User: A histidine sits on a strand of my target, beside a helix rich in glutamate. The target is a DUF3293 domain-containing protein from Propionivibrio, and the binder is a 72-residue minibinder.

Target: MKTNVLDASFRATSYQVETSDGVFRLRIGEMHPEFDNFLRRLELSCWGVITAYNPGRVLREEDNAERQIRLLERIEELGWPHFPACNIADDDLWPVEPGYLLLQVREMAVCHLAAEFDQSACVCGDTGAAPRLVWI

Starting binder: MKISERSRERIKEKAREKGRELSDEEVEEILEEALKRHNFKRLNALGFSLPFRVKDDKGRIRLVQTWVEFAD

Here is the predicted structure of the unmutated complex.
Amino acid sequence: MKTNVLDASFRATSYQVETSDGVFRLRIGEMHPEFDNFLRRLELSCWGVITAYNPGRVLREEDNAERQIRLLERIEELGWPHFPACNIADDDLWPVEPGYLLLQVREMAVCHLAAEFDQSACVCGDTGAAPRLVWI
Amino acid sequence: MKISERSRERIKEKAREKGRELSDEEVEEILEEALKRHNFKRLNALGFSLPFRVKDDKGRIRLVQTWVEFAD
């Protein structure tokens, strides 16, 4: 089920990150020069975008909210720098999914945390490269 | 560490967008809890993400999430 349908869905999504330098809408496979400048200014080499919402199925809002709070608690325990984010599907009928931008966290660590929250994929990047979809 | 007044206003604005009017006291309680869990050891010295739950005017639980900055 990590299939062409799911892959297309993740790619048909804007990954909005809300940083101290402003709001950037990231797309898988597309360079974002101003986000890249932000990364370079802070001397960062890697990043990820993660959510705890809707693990493999749609959950009630109260359950999703609890998961999002627990995800932040885990990020704080790990000491990872972070900013608010959200996943905005091109399909207007899909609800916006809040998440976090994680800074200076390598792909394996991002994926390990996403797996703790039963996510199918996450978005990762390296400075100078386009965002990539990473299957878990 | 002092939380900026802009952040306190933003917390109220974001909750209002979700159907909840927060008092000053409620904002301070939310911030107090968030500060207990925040790790100052890294790039988070300027601020942190703040998720919290509110009950809207129809009794439904909603997530509010925003950025919070320290006053310098």

How do they meet?

Reply: The structures and binding effects here are all computed, not measured, and may be mistaken. That histidine, target His82, hydrogen-bonds to binder Ser49 and Asn44. Two binder strands lie across the target's helix and strands, while a binder loop meets target Glu76, Gly79 and Pro81. Each variant is compared with the parent sequence, meaning the best design so far.

User: Binder Asn39 hydrogen-bonds with target Glu76, using backbone atoms on both sides, and rests on Gly79. Does Asn39→Gly improve binding, or is it a liability?

Reply: It's a major predicted liability, leaving no reliable bound structure. Glycine removes the side chain and probably loosens the loop.

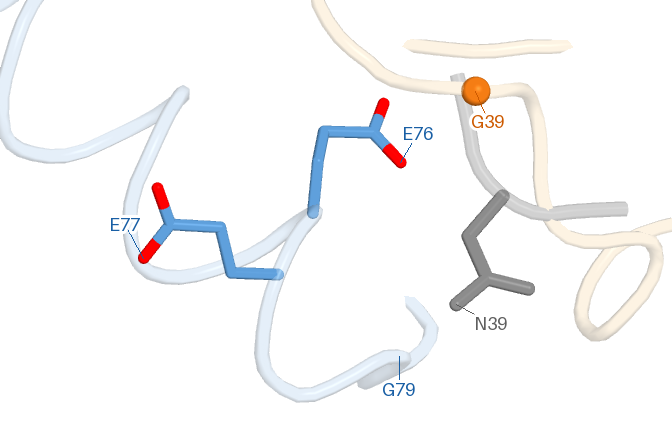
Asn39→Gly overlaid on the parent pose, with the old side chain gray, the new residue orange, and target Glu76, Glu77 and Gly79 blue. Here and below, any dashes link polar atoms that lie close in one sampled model; some don't hold up in repeat predictions, and the text doesn't count them.

User: Binder His38 hydrogen-bonds to and lies against target Glu76, while binder Phe48 grazes target Glu76 and His82. Is His38→Glu/Phe48→Gln expected to increase affinity?

Reply: No; a large decrease is expected, and the binder's placement becomes uncertain. The new glutamate may repel target Glu76, though either edit could be responsible.

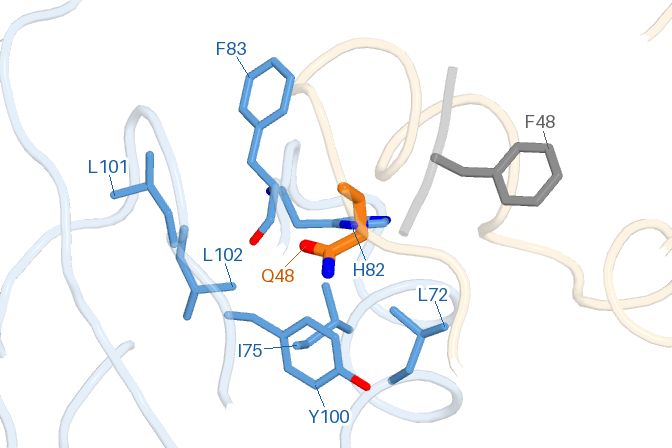
Phe48→Gln overlaid on the parent pose, near target Leu72, His82 and Tyr100.

User: Binder Ile61 leans on target Glu62. Does Ile61→Gln give the target a stronger partner than the parent sequence?

Reply: No, a much weaker one in the prediction, with no dependable pose. Isoleucine's branched side chain favors strands, so glutamine may cost both packing and strand stability.

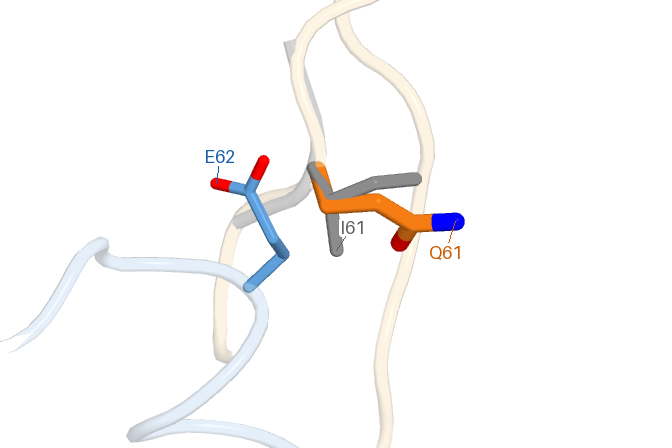
Ile61→Gln overlaid on the parent pose, beside target Glu62.

User: Binder Gln65 hydrogen-bonds to target Gln68, Tyr100 and the Gly99 backbone. Is it true, as my colleague thinks, that Gln65→Phe binds more poorly than the parent sequence?

Reply: Yes, predicted binding is far poorer, and no convincing complex emerges. A phenyl ring cannot replace the amide's hydrogen bonds and may crowd this polar site.

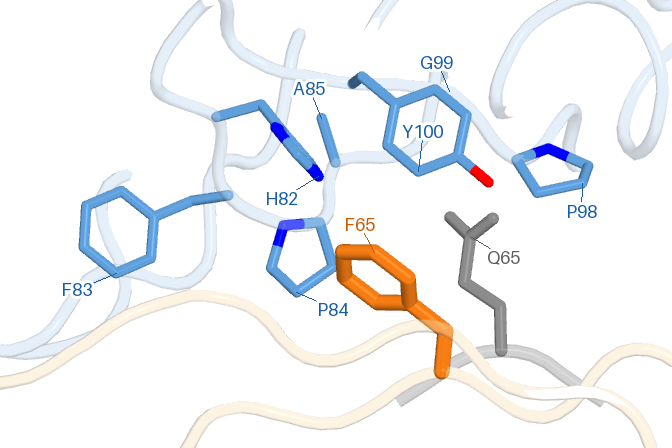
Gln65→Phe with target Pro84, Gly99 and Tyr100.

User: Binder Trp67 sits against target Phe83 and Pro84. Up, down or flat: how does Trp67→Tyr affect binding?

Reply: Up, by prediction, so this variant becomes the parent sequence. Tyr67 keeps both contacts and reaches target Glu18, Thr19 and Ser20. Binder Arg37 now meets target Leu72. At target His82, binder Phe48 gains packing and Ser49 a backbone-to-backbone hydrogen bond, while Asn44 loses its hydrogen bonds. The smaller ring may let the strands settle together.

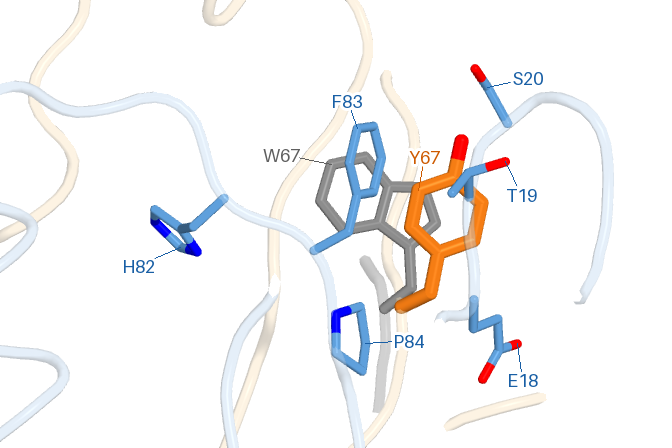
Trp67→Tyr with target Glu18, Thr19, Ser20, Phe83 and Pro84.

User: Binder Asn44 now only brushes target Trp80 and Pro81. Does Asn44→Phe improve binding, or is it a liability?

Reply: It's modelled as a serious liability. Phe44 presses on target Pro81, but the contacts just gained by binder Arg37, Phe48 and Ser49 disappear. Accommodating the ring may shift the binder.

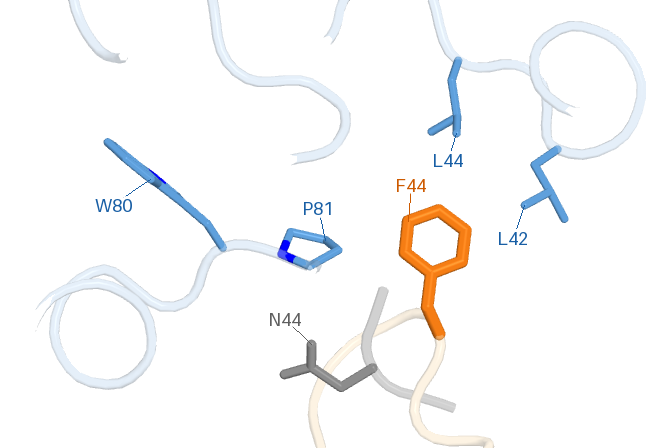
Asn44→Phe with target Trp80 and Pro81.

User: Binder Asn44 has that same light contact, and Tyr67 spans target Glu18 to Ser20, Phe83 and Pro84. Is Asn44→His/Tyr67→Trp expected to increase affinity?

Reply: No; a steep decrease is expected. His44 meets target Pro81, Trp67 keeps only target Phe83 and Pro84, and binder Arg37, Asn39 and Phe48 lose packing. Undoing the helpful tyrosine probably contributes, but the histidine's share is unknown.

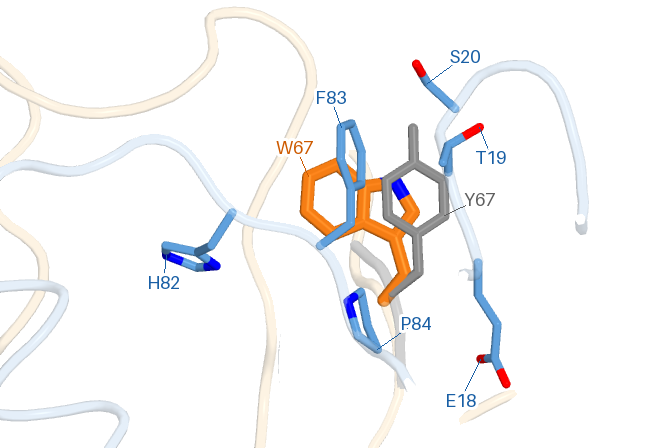
Tyr67→Trp with target Glu18, Thr19, Ser20, Phe83 and Pro84.

User: Binder Leu46 touches target Leu42 and Phe83. Binder Gln65 hydrogen-bonds to target Gln68 and Gly99 and lies against Pro84 and Tyr100. Does Leu46→Met/Gln65→Tyr make a stronger partner?

Reply: No, a far weaker one is predicted, without a settled pose. As with phenylalanine, a ring may not fit at binder position 65, although the methionine could also matter.

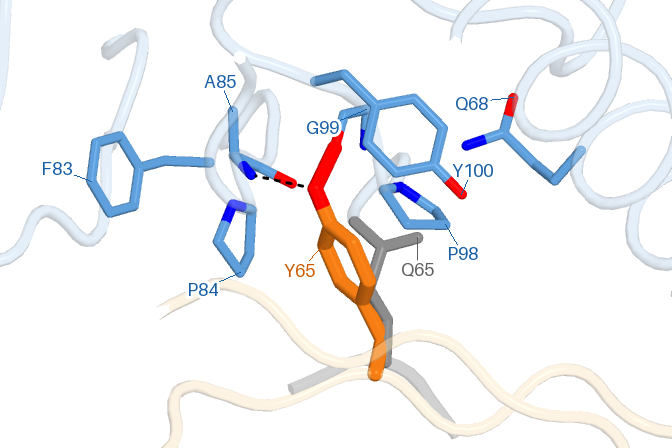
Gln65→Tyr with target Gln68, Gly99 and Tyr100.

User: Binder Asn39 holds target Glu76 and Gly79, while binder Phe52 skims target Ile69. Does Asn39→Asp/Phe52→Trp bind more poorly than the parent sequence, as my colleague suspects?

Reply: Yes, much more poorly in the prediction, which cannot place the binder with confidence. Aspartate brings negative charge near target Glu76 and tryptophan adds bulk; either might hurt.

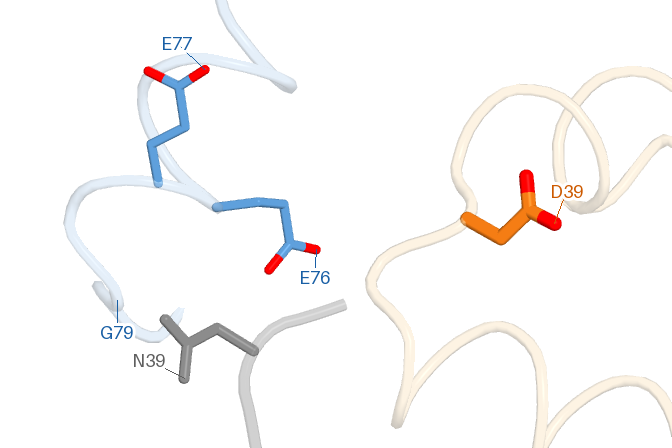
Asn39→Asp overlaid on the parent pose, near target Glu76, Glu77 and Gly79.

User: Binder Gln65 bonds to target Gln68 and Gly99, and binder Tyr67 covers the patch around target Phe83. Up, down or flat for Gln65→Arg/Tyr67→Ser?

Reply: Down sharply, as computed, with no trustworthy arrangement. Arginine may be too long for the glutamine's site, and serine gives up aromatic packing, but their effects cannot be separated.

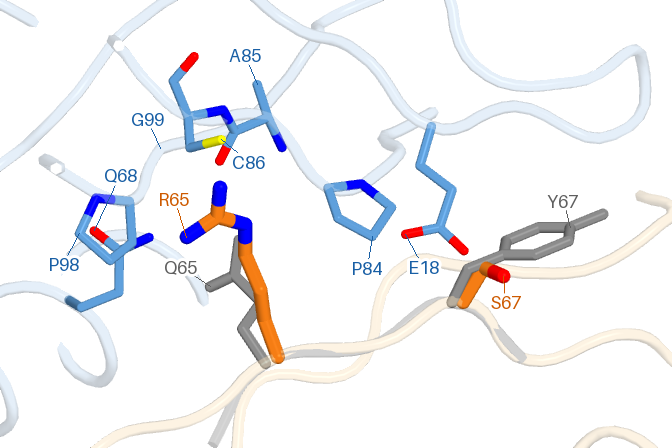
Gln65→Arg/Tyr67→Ser overlaid on the parent pose, near target Glu18, Gln68, Pro84 and Gly99.

User: Binder Pro51 nestles against Ile69 and Leu72 on the target helix. Does Pro51→Leu improve binding, or is it a liability?

Reply: It's a large predicted liability. The binder adopts a different pose, with Leu51 against target Leu42, Pro81 and Phe83. Proline's compact shape seems to suit the helix in a way that a larger hydrophobic residue does not.

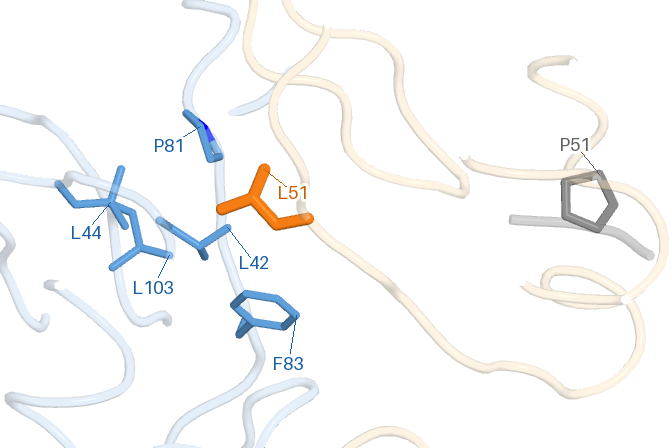
Pro51→Leu with the old binder overlaid on the new pose, near target Leu42, Pro81 and Phe83.

User: Arg10, in the binder's first helix, hardly reaches target Glu18. Is Arg10→Lys expected to increase affinity?

Reply: No; a decrease is expected. Lys10 forms a salt bridge with target Glu18, and binder Gln65 adds a hydrogen bond to the target's Ala85 backbone. These gains do not explain the decline.

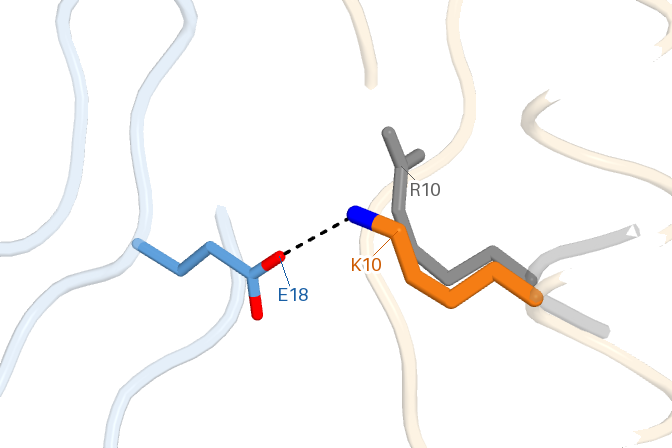
Arg10→Lys with target Glu18.

User: Binder Leu43 contacts target Leu44 and Pro81, while binder Asn44 brushes target Trp80 and Pro81. Does Leu43→Asn/Asn44→Lys give the target a stronger partner?

Reply: Yes, a stronger predicted partner, and both edits join Tyr67 in the parent sequence. Asn43 still touches target Pro81, while Lys44 has no lasting contact. Binder Gln65 gains a hydrogen bond to the target's Ala85 backbone. Binder Phe48 loses its packing on target His82, and binder Ser49 loses its backbone-to-backbone bond there and its contact with target Phe83. A more polar loop may sit more comfortably in solvent, but neither edit can be credited alone.

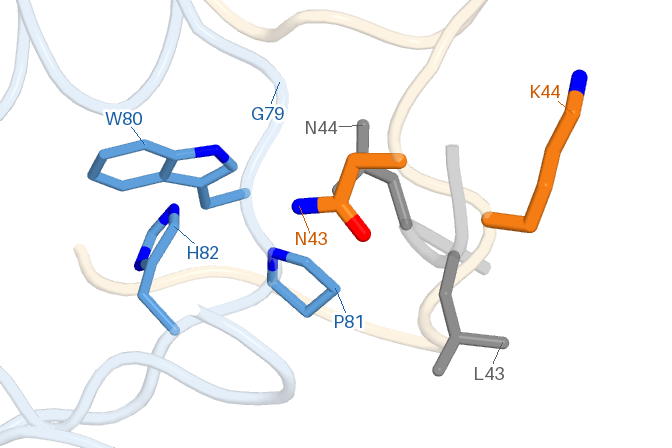
Leu43→Asn/Asn44→Lys with the old binder overlaid on the new pose, near target Gly79 to His82.

User: Binder Pro51 rests on target Ile69 and Leu72, and binder Leu63 fits among target Tyr53, Ala65, Gln68 and Pro98. Is it true that Pro51→Leu/Leu63→Met binds more poorly than the parent sequence?

Reply: Yes, modelled binding is far poorer, with no clear docking position. Leucine at binder position 51 is already harmful alone, so this says little about methionine.

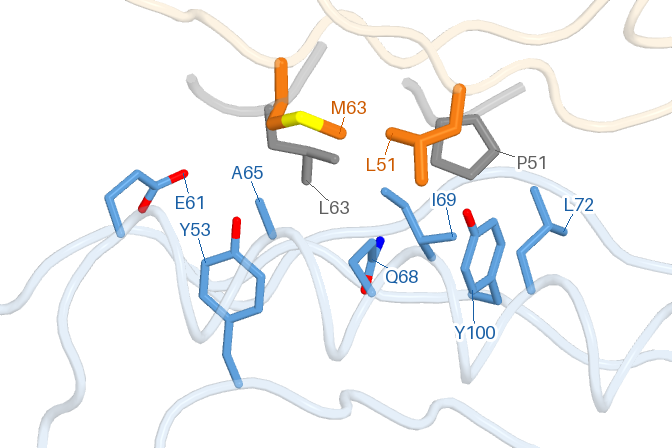
Pro51→Leu/Leu63→Met with target Tyr53, Ala65, Gln68, Ile69 and Leu72.

User: Binder Phe48 makes only glancing contact with target Glu76 and His82. Up, down or flat for Phe48→Leu?

Reply: Down, by a wide predicted margin. Leu48 makes the same faint contacts, so they offer no explanation. The ring may support the binder's own fold.

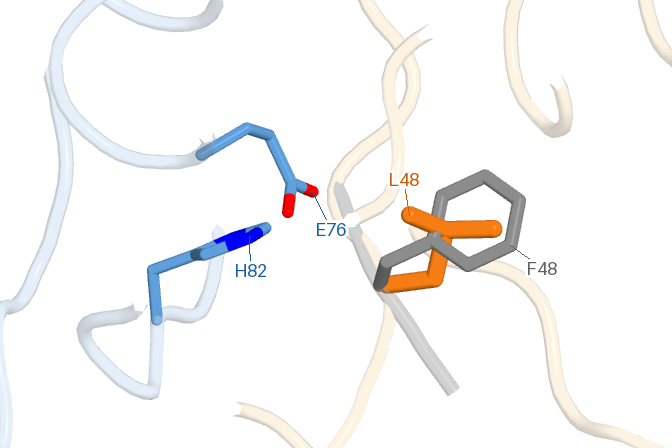
Phe48→Leu with target Glu76 and His82.

User: Binder Ser49 hydrogen-bonds to target His82 and tucks against Pro84 and Tyr100. Binder Tyr67 now touches just target Phe83 and Pro84. Does Ser49→Leu/Tyr67→Leu improve binding, or is it a liability?

Reply: It's a severe liability in the prediction, and the pose is unresolved. Replacing the small serine and its hydroxyl, removing the aromatic ring, or both could account for it.

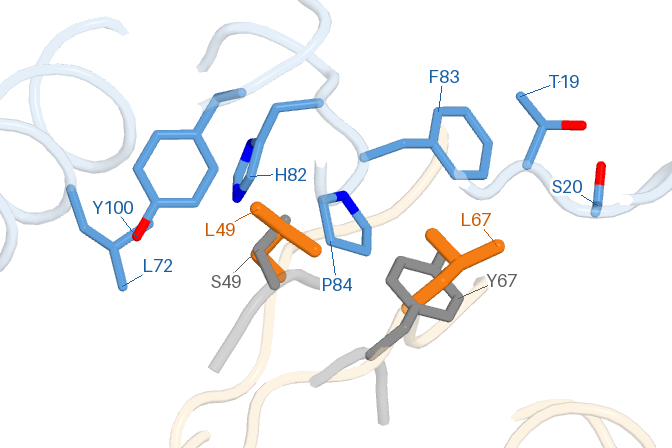
Ser49→Leu/Tyr67→Leu with target His82, Phe83, Pro84 and Tyr100.

User: Binder His38 bonds to target Glu76, and binder Tyr67 lies on target Phe83 and Pro84. Is His38→Leu/Tyr67→Trp expected to increase affinity?

Reply: No; a large decrease is expected, with no reliable complex. Leucine cannot make histidine's hydrogen bond, and tryptophan is the less favored ring in the earlier comparison, so both may contribute.

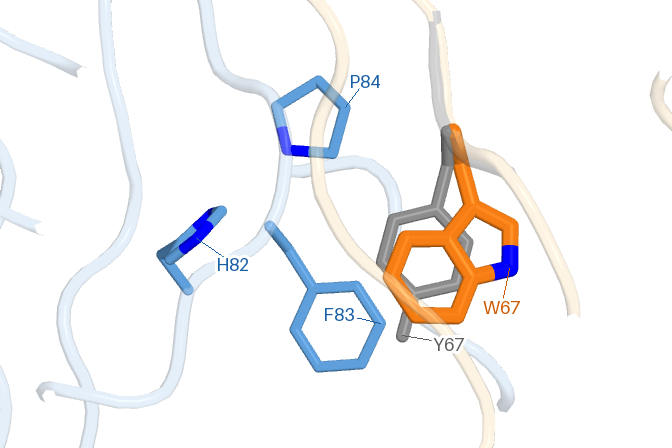
Tyr67→Trp overlaid on the parent pose, near target His82, Phe83 and Pro84.

User: With binder Ser49 bonded to target His82 and close against Pro84 and Tyr100, does Ser49→Asn make a stronger partner?

Reply: No, a much weaker one as modelled, and the binder finds no definite seat. Asparagine can also hydrogen-bond, which suggests that serine's small size and geometry matter beyond its polarity.

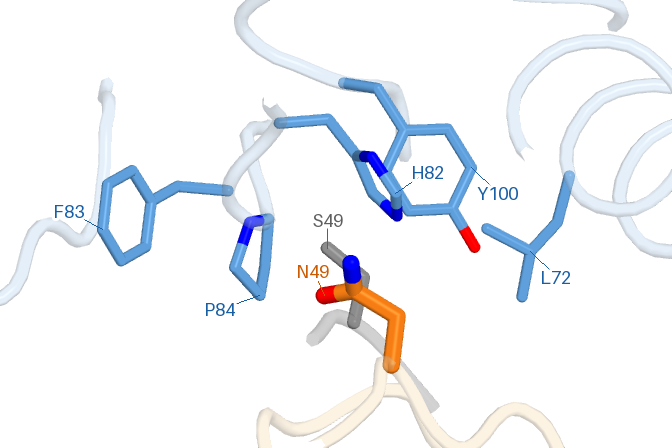
Ser49→Asn with target His82, Pro84 and Tyr100.

User: Binder His38 both packs against and hydrogen-bonds to target Glu76. Is it true, as my colleague thinks, that His38→Leu alone binds more poorly than the parent sequence?

Reply: Yes, predicted binding is far poorer. Leu38 scarcely reaches target Glu76, and binder Asn43 loses contact with target Pro81. Binder Arg42 gains a salt bridge to that glutamate, which apparently cannot make up for the histidine.

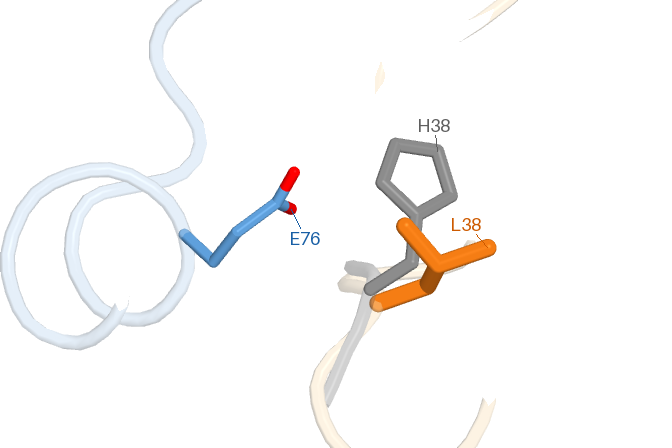
His38→Leu with target Glu76.

User: Which design is best overall?

Reply: The one carrying Leu43→Asn/Asn44→Lys/Trp67→Tyr. It is predicted to bind far better than the starting binder, and its interface is modelled with confidence.

Final binder: MKISERSRERIKEKAREKGRELSDEEVEEILEEALKRHNFKRNKALGFSLPFRVKDDKGRIRLVQTYVEFAD

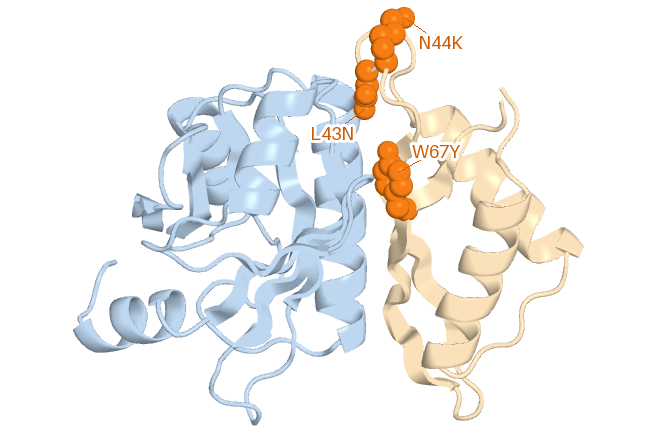
The final complex, with the target pale blue, the binder pale orange, and the changed binder side chains Asn43, Lys44 and Tyr67 as orange spheres.

User: What does this target want from a binder?

Reply: The predictions favor closely fitted polar contacts surrounded by packing. Binder His38 and Asn39 supply hydrogen bonds at target Glu76, and a small hydroxyl at binder Ser49 meets target His82. The amide of binder Gln65 links target Gln68, Tyr100 and the backbones of Ala85 and Gly99.

Along the target helix, they favor compact or branched nonpolar side chains: binder Pro51, Ile61 and Leu63, though the last is never edited alone. Tyrosine is preferred to tryptophan at binder position 67, over target Phe83 and Pro84. The polar binder pair Asn43 and Lys44 suits the loop beside target Pro81, and binder Phe48 is worth keeping despite its slight contact.

The predictions argue against rings at binder positions 44 and 65, larger residues at 49 and 51, and removing the hydrogen-bonding side chains at 38 and 39. Acidic residues near target Glu76 also look unfavorable, though that evidence comes only from paired edits. An added salt bridge is not enough to ensure better predicted binding.